Edits to a minibinder for a sigma factor-like DNA-binding protein

The target was the sigma factor-like helix-turn-helix DNA-binding protein from Aciditerrimonas ferrireducens, possibly a single domain of it.

Target sequence: MASGGEGGSDGREGFEAVYRASYSRLVGQLSVVTTSRAEAEEAVQEAFARLWVRWDQVGGYENVEAWVRRVAINVAIGRWRRVMRERALPVASGAAGGPTGPDLDLLRALRRVPVQQRSALVLHHVVGLSVEEAAEELASKPGTVKSWLSRGRASLAGLLGCADDEQGGS

Starting binder sequence: SVERIYKALEDAIDRADRKLEETPDDPDARRHYENMKDTLEEAMDSLEDGGEGHYSKTDIIVIIAIFPAILN

Predicted structure:
């Protein structure tokens, strides 16, 4: 004999609370990784779809947002690599994107930084993760993350340190 | 050049303020955007000190490259 109430709320309230609290933040962080807001939104949405399926397991974790971010980064990088292998050329479409004035030079410089370096930069400098925590999210060794941070910082300094006109000389 | 960096920081601070106005009931999101705004303001102070404040010139460059993409 079944005895028990059905109806009432399920675990969707917890899921929706996490989604509302973290969606915009994660899209912002993923936009650094993908350099495309549309691709960032797609990756974050896929990550939340996977969270929904696994809510009973993952919803109780100490850091659900970190789980979602890790999945979103993997989705974004994996999808980008598949597209690049198939085309052999950089994405030519989306020429300026939706830029606003001087931000065009900044976003262009960010795009020239390799994706792993961009990912390390956002995790460390924006999310505030230690090198070791960033290494866990990127499935890499701490020494590798240190190298990515050092190279990413140097690359941006070289590209943006000449903030006047890019000189054709040299 | 310094003028472009200054403008990028001002624009980012303005966007952080807009994000704060959009999240009045979310303490975690507000803390996130407040921390970003504090960082932007310290970067601006460091820039005014010729890049010798709390943030090095390289730190400021990283901040202006990353933060606008997040705050967009």
């Amino acid at each position: 004999m079944a005895s028990g109430g059905e109806g009432g709320s399920d675990g969707r309230e917890g899921f929706e609370a996490v989604y509302r609290a973290s969606y915009s933040r994660l899209v912002g962080q993923l936009s650094v990784v993908t350099t495309s807001r549309a691709e960032a939104e797609e990756a974050v949405q896929e990550a939340f779809a996977r969270l929904w399926v696994r809510w009973d397991q993952v919803g109780g974790y100490e850091n659900v947002e970190a789980w979602v971010r890790r999945v979103a980064i993997n989705v974004a990088i994996g999808r980008w690599r598949r597209v690049m292998r198939e085309r052999a050329l950089p994405v030519a479409s989306g020429a300026a994107g939706g830029p606003t004035g001087p931000d065009l030079d900044l976003l262009r410089a960010l795009r020239r930084v390799p994706v792993q370096q961009r990912s390390a930069l956002v995790l460390h400098h924006v999310v505030g993760l230690s090198v070791e925590e960033a290494a866990e999210e990127l499935a890499s060794k701490p020494g590798t993350v240190k190298s990515w941070l050092s190279r990413g910082r140097a690359s941006l300094a070289g590209l943006l340190g000449c903030a006047d006109d890019e000189q054709g000389g040299s | 050049s310094v003028e472009r960096i200054y403008k990028a920081l001002e624009d980012a601070i303005d966007r952080a303020d807009r994000k704060l106005e959009e999240t009045p009931d979310d303490p975690d999101a507000r803390r996130h955007y407040e921390n970003m705004k504090d960082t932007l303001e310290e970067a601006m102070d460091s820039l005014e000190d010729g890049g010798e404040g709390h943030y090095s010139k390289t730190d400021i460059i990283v901040i202006i490259a990353i933060f606008p993409a997040i705050l967009n």

All structures and outcomes here were computed, so each verdict reflects a predicted interface and not a measured affinity.

1. The first mutant carried A65V/A69D in helix 3 of the binder. In the starting design, which served as the reference, A65 rested against target L156, and A69 only grazed target G28, S31, V32 and L110. The calculation strongly disfavored the pair. No reliable binding mode was found, so new contacts could not be assigned. A branched side chain may have crowded position 65, or a carboxylate may have been costly among the largely nonpolar neighbors of position 69. The reference was kept.

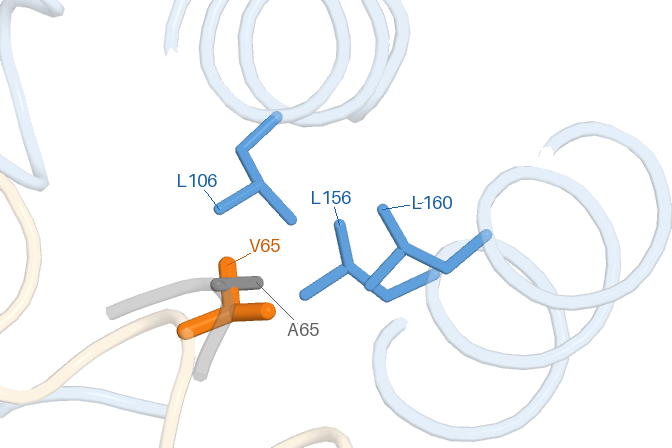
The A65V edit beside target L106, L156 and L160, with the old side chain in gray, the new one in orange and target residues in blue. Only one of the repeated predictions is pictured each time, with dashes for its possible hydrogen bonds; the discussion ignores those that don't recur across predictions.

2. K7E/A69H combined edits in helices 1 and 3. Binder K7 had no persistent contact with the target, while A69 lay at the edge of contact with target G28, S31, V32 and L110. This mutant was far less likely to bind, by the model, and was dropped. Again the complex could not be placed with confidence. Because K7 lay away from the interface, the bulky, polar imidazole at position 69 was the likelier cause, although the charge reversal was not tested separately.

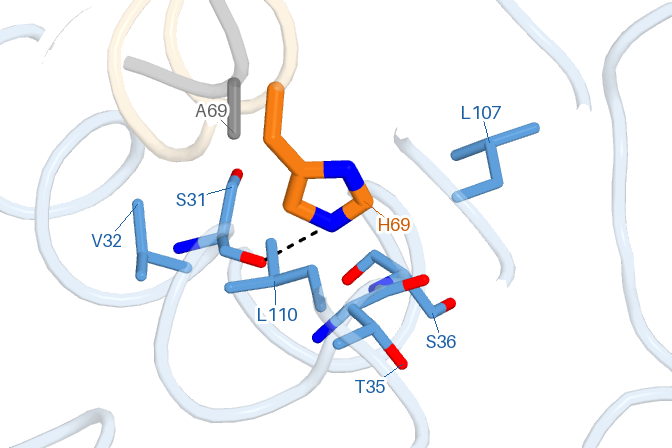
A69H shown with target S31, V32, T35, S36, L107 and L110.

3. D28N removed a negative charge from binder helix 2, where the aspartate had brushed target R25. Predicted binding was essentially unchanged. N28 settled against target A21, while binder D59 lost its salt bridge to target R153 and binder I64 lost contact with target L106. Gains and losses may have balanced, and the charge at position 28 appeared to matter little. The edit was not carried forward.

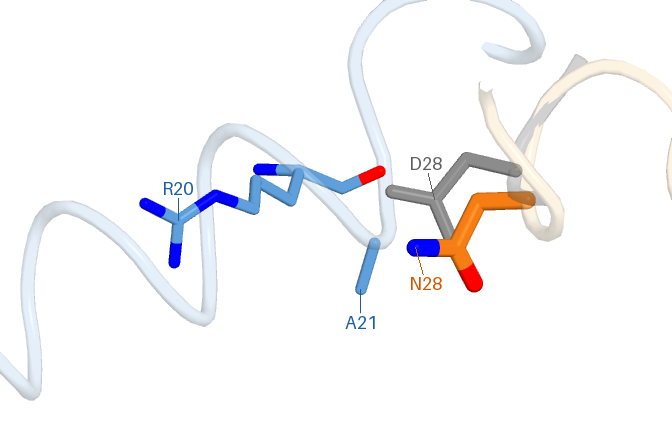
D28N near target R20 and A21, with the old binder superimposed on the new pose.

4. A69V/N72Q altered the end of helix 3 and the terminal loop. Binder A69 had only glancing contacts with target G28, S31, V32 and L110, and N72 just reached target R37. The predicted effect was positive, and the mutant became the reference. V69 now packed against target S31 and V32, whereas Q72 remained only loosely in touch with target S31 and R37. Valine plausibly filled space that alanine had left open, without the polarity of the aspartate or histidine tried earlier. The contacts pointed to position 69, but a contribution from Q72 could not be excluded.

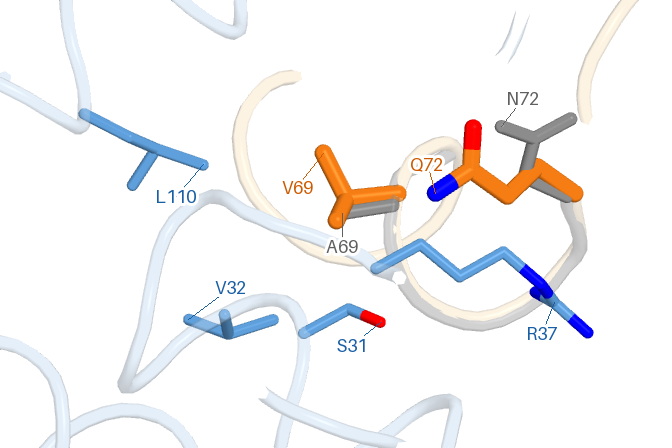
A69V/N72Q with target S31, V32, R37 and L110.

5. A65F/F67L moved an aromatic ring from one helix 3 position to another. Binder A65 had contacted target L156, and F67 had leaned on target V126. The edits were predicted to be severely damaging and were discarded. F65 reached target L106, A109, L156 and L160, L67 still met target V126, and the binder shifted on the target. Broader contact at position 65 was therefore no guarantee of a better interface. The ring may have wedged the helix out of its seat, though losing the phenylalanine at 67 could also have mattered.

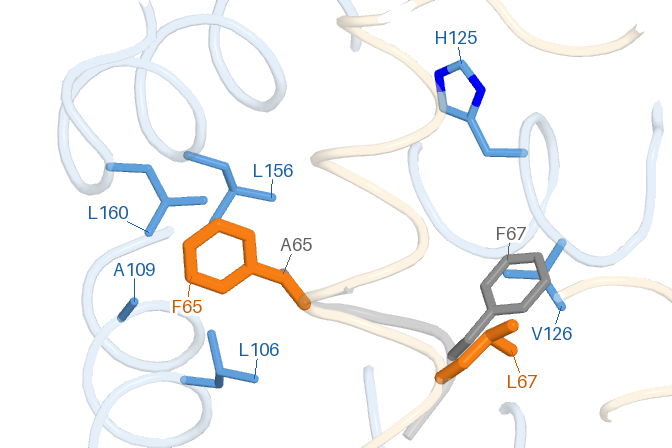
A65F/F67L among target L106, A109, H125, V126, L156 and L160.

6. I66L exchanged one isomer for another in helix 3. In the reference, binder I66 lay against target V32 and L121. Predicted binding was improved, and L66 was carried forward. The leucine kept those same partners, but the binder moved: D28 came against target A21, V69 against target L107 and Q72 against target R37, while I61 parted from target L160. With hydrophobicity nearly constant, shape was the probable explanation. Leucine branches farther from the backbone and suits a helix better than isoleucine, which may have let helix 3 sit more comfortably.

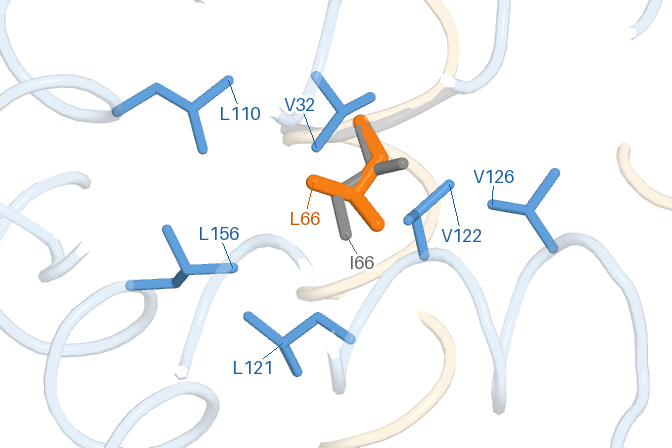
I66L with target V32, L110, L121, V122, V126 and L156.

7. H32Q/I70V changed helices 2 and 3 together. Binder H32 had packed against target S24 and R25, and I70 against target G28, V32 and V126. The calculation favored this mutant, which replaced the reference. Q32 stayed against target R25 and added a hydrogen bond to target Q29, while V70 retained target G28 and V126. As the pose adjusted, binder M36 met target V126, D59 regained its salt bridge to target R153, and I61 returned to target L160. Binder K19 also moved away from the like-charged target R37, although the contacts of D28 with target A21 and of V69 with target L107 disappeared. A flexible amide and a shorter hydrophobic side chain may have allowed a closer fit, but neither edit could be credited alone.

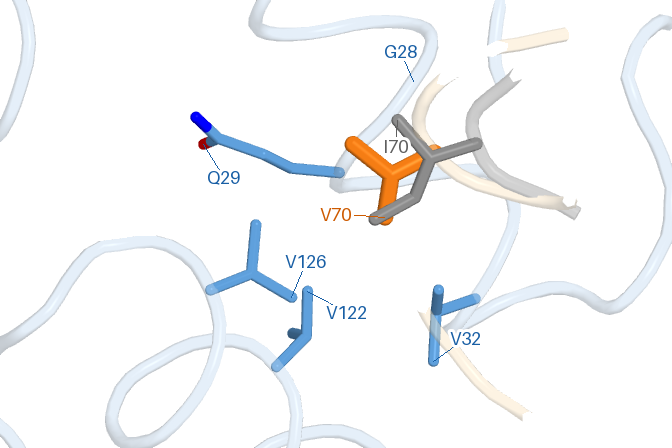
I70V beside target G28, Q29, V32, V122 and V126.

8. Y33R/A65D introduced opposite charges in helices 2 and 3. Binder Y33 had rested on target R25, and A65 on target L156. By the model, binding became much less likely, so the reference stood. R33 held no lasting contact, and D65 merely skimmed target L106 and L160. In the displaced pose, binder R31 paired with target E133 and Q32 lay against target G128 and L129. However, the salt bridge from binder R15 to target D103 was lost, as were the Q32 hydrogen bond to target Q29 and the M36 contact with target V126. Both edits looked chemically mismatched, since one put arginine beside arginine and the other put a carboxylate among leucines.

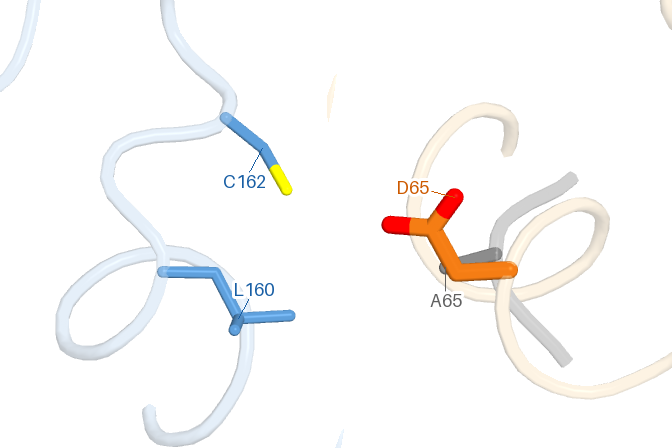
A65D near target L160 and C162, with the old binder overlaid on the new pose.

9. N35H was made alone in helix 2, at a binder position with no regular target contact. The predicted effect was strongly negative, and the edit was rejected. H35 did not engage the target either. Binder Q32 switched its hydrogen bond from target Q29 to target R25, M36 left target V126, and D59 lost its salt bridge to target R153. Local contacts did not explain so large a change, which may have arisen indirectly through the placement of helix 2.

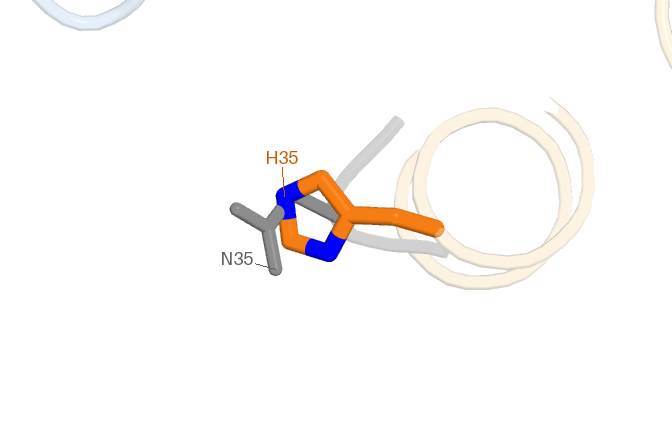
N35H, with no target residue near enough to be drawn.

10. R4A/Q32E edited helices 1 and 2. Binder R4 had marginal contact with target D105, while Q32 lay against target R25 and hydrogen-bonded to target Q29. The pair was predicted to be tolerated, with no clear gain, and the reference was retained. A4 made no stable contact. E32 preserved the interactions of the glutamine and added a salt bridge to target R25, but it also sat near the negatively charged target E65. Elsewhere, binder Q72 gained a backbone hydrogen bond with target R37, and binder K19 came close to that same positive residue. Attraction and repulsion may have roughly cancelled.

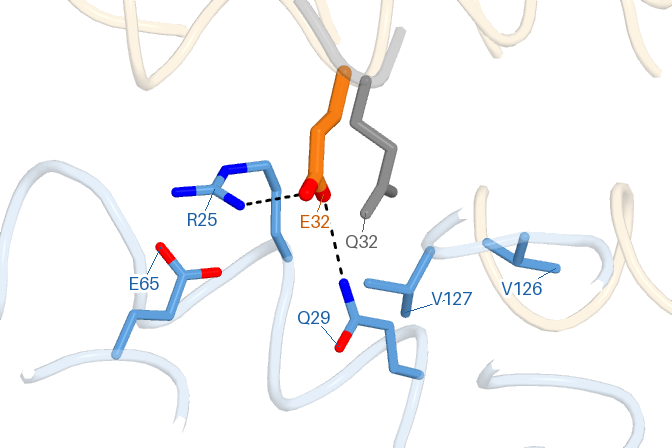
Q32E with target R25, Q29, E65, V126 and V127.

11. N35H/V70T paired the helix 2 histidine with an edit in helix 3. Binder N35 had no consistent partner, and V70 sat against target G28 and V126. The mutant was heavily disfavored by the calculation and was set aside. This time H35 hydrogen-bonded to the backbone of target H125 and touched target G128, while T70 kept the neighbors of the valine. Those contacts gave no obvious reason for the decline. N35H had already been damaging by itself in the predictions, so the share due to threonine could not be read from this mutant.

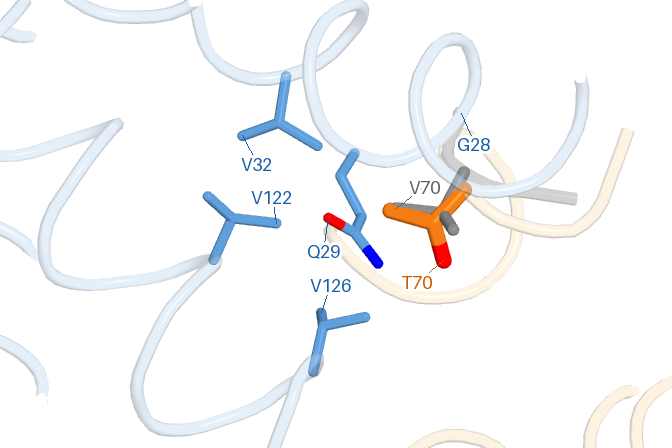
V70T in the double mutant, with target G28, Q29, V32, V122 and V126.

12. Y33L/F67W replaced aromatic residues in helices 2 and 3. Binder Y33 had lain along target R25, and F67 against target V126. Predicted binding was sharply reduced, and neither edit was kept. L33 lost steady contact with the target, whereas W67 remained on target V126. Binder D28 and D59 gained packing against target A21 and H125, respectively, but Q32 lost its hydrogen bond to target Q29 and M36 lost target V126. Leucine, like arginine before it, may have lacked the flat face that tyrosine offered to target R25. The larger indole at position 67 could equally have crowded its neighbors.

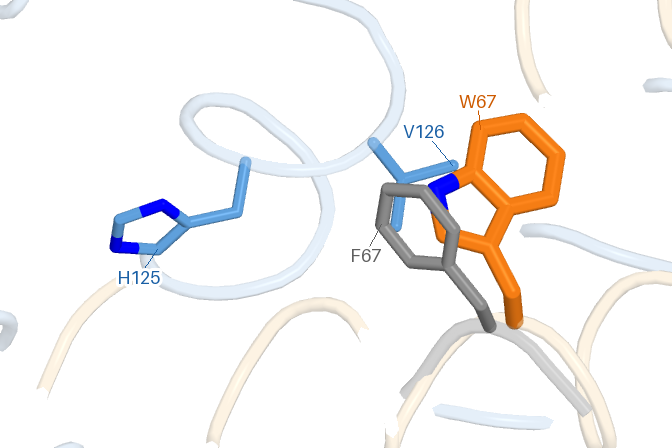
F67W next to target H125 and V126.

13. V70T was next made on its own, at the binder position that contacted target G28 and V126. It was predicted to be highly damaging, and valine stayed. T70 touched target G28, Q29 and V126. Binder V69 picked up target L107, while T58 lost target R153. Threonine and valine are nearly the same shape, so the likely cost was burying a hydroxyl where a methyl had been, with no hydrogen bond to the target in return. This fitted the acceptance of both isoleucine and valine here.

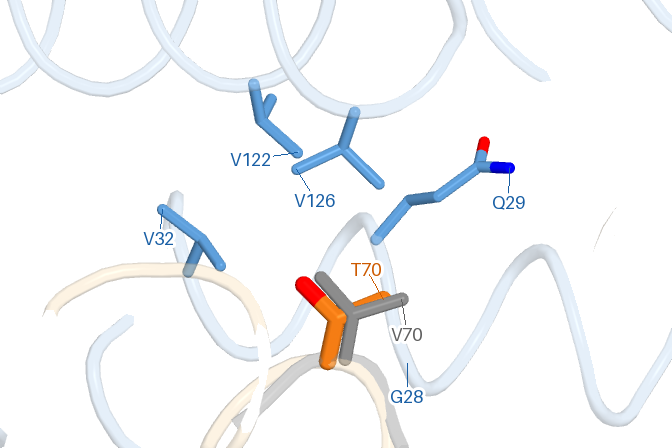
V70T alone, with target G28, Q29, V32, V122 and V126.

14. D28N/A29G changed adjacent residues in helix 2. Binder D28 had slight contact with target R25, and A29 formed a backbone hydrogen bond with that arginine. The model judged the mutant far less likely to bind, leaving the reference in place. N28 packed against and hydrogen-bonded to target E65, but G29 scarcely reached target R25, and binder T58 separated from target R153. D28N had been neutral in an earlier background, which cast suspicion on the glycine. Its flexibility may have loosened the helix and disrupted the backbone hydrogen bond.

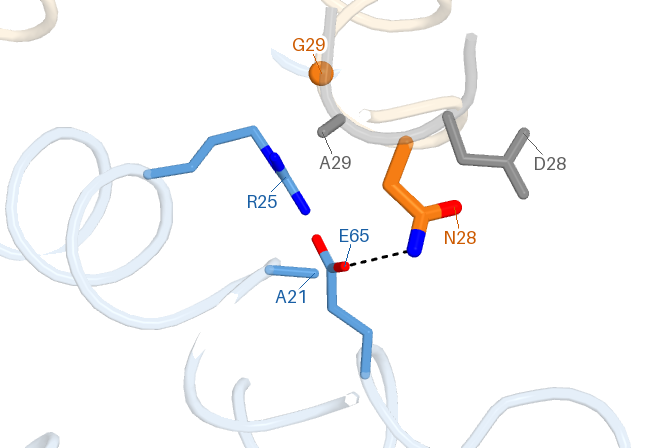
D28N/A29G with target A21, R25 and E65.

15. T58A shortened a helix 3 side chain of the binder that had packed against target R153. The predicted effect was negative, though milder than the large losses above, and the edit was not adopted. A58 had no dependable target contact, and neighboring binder D59 lost its salt bridge to target R153. Threonine probably helped hold the long arginine side chain where the aspartate could reach it.

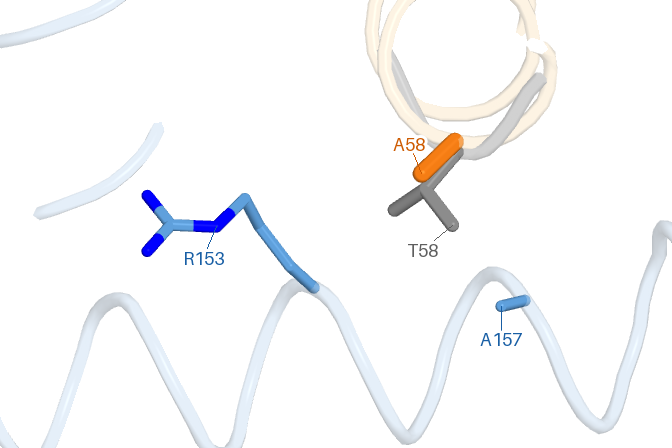
T58A beside target R153 and A157.

The best design was the mutant from step 7, carrying H32Q/I66L/A69V/I70V/N72Q. The calculation favored it over the starting design by a wide margin and placed its interface with confidence.

Final binder sequence: SVERIYKALEDAIDRADRKLEETPDDPDARRQYENMKDTLEEAMDSLEDGGEGHYSKTDIIVIIALFPVVLQ

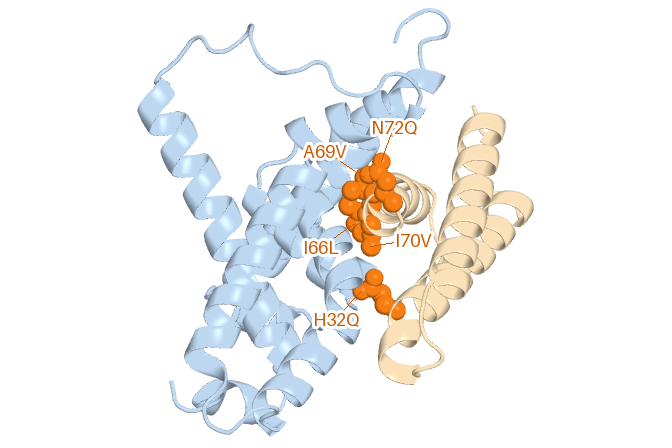
The whole final complex, with the target in pale blue, the binder in pale orange and side chains that differ from the start as orange spheres.

Overall, the predictions favored a closely fitted, hydrophobic helix 3. Binder I61 lay on target L156, A157 and L160, V62 on target H125 and R153, and P68 on target L106. Leucine was preferred at position 66, against target V32, L121 and V126. Valines suited position 69, against target S31 and V32, and position 70, against target G28 and V126. Alanine at 65 and phenylalanine at 67 were best left alone, although their replacements were only tested alongside other edits.

Around this core, the predictions favored binder T58 and D59 together at target R153, and the final model retained the salt bridge from binder R15 to target D103. In helix 2, A29 and the aromatic Y33 engaged target R25, M36 met target V126, and either glutamine or glutamate at 32 could hydrogen-bond to target Q29. The calculations argued most directly against a hydroxyl at 70, histidine at 35 and trimming T58. Less directly, they disfavored larger or charged residues at 65, aspartate or histidine at 69, loss of the ring at 33 and glycine at 29.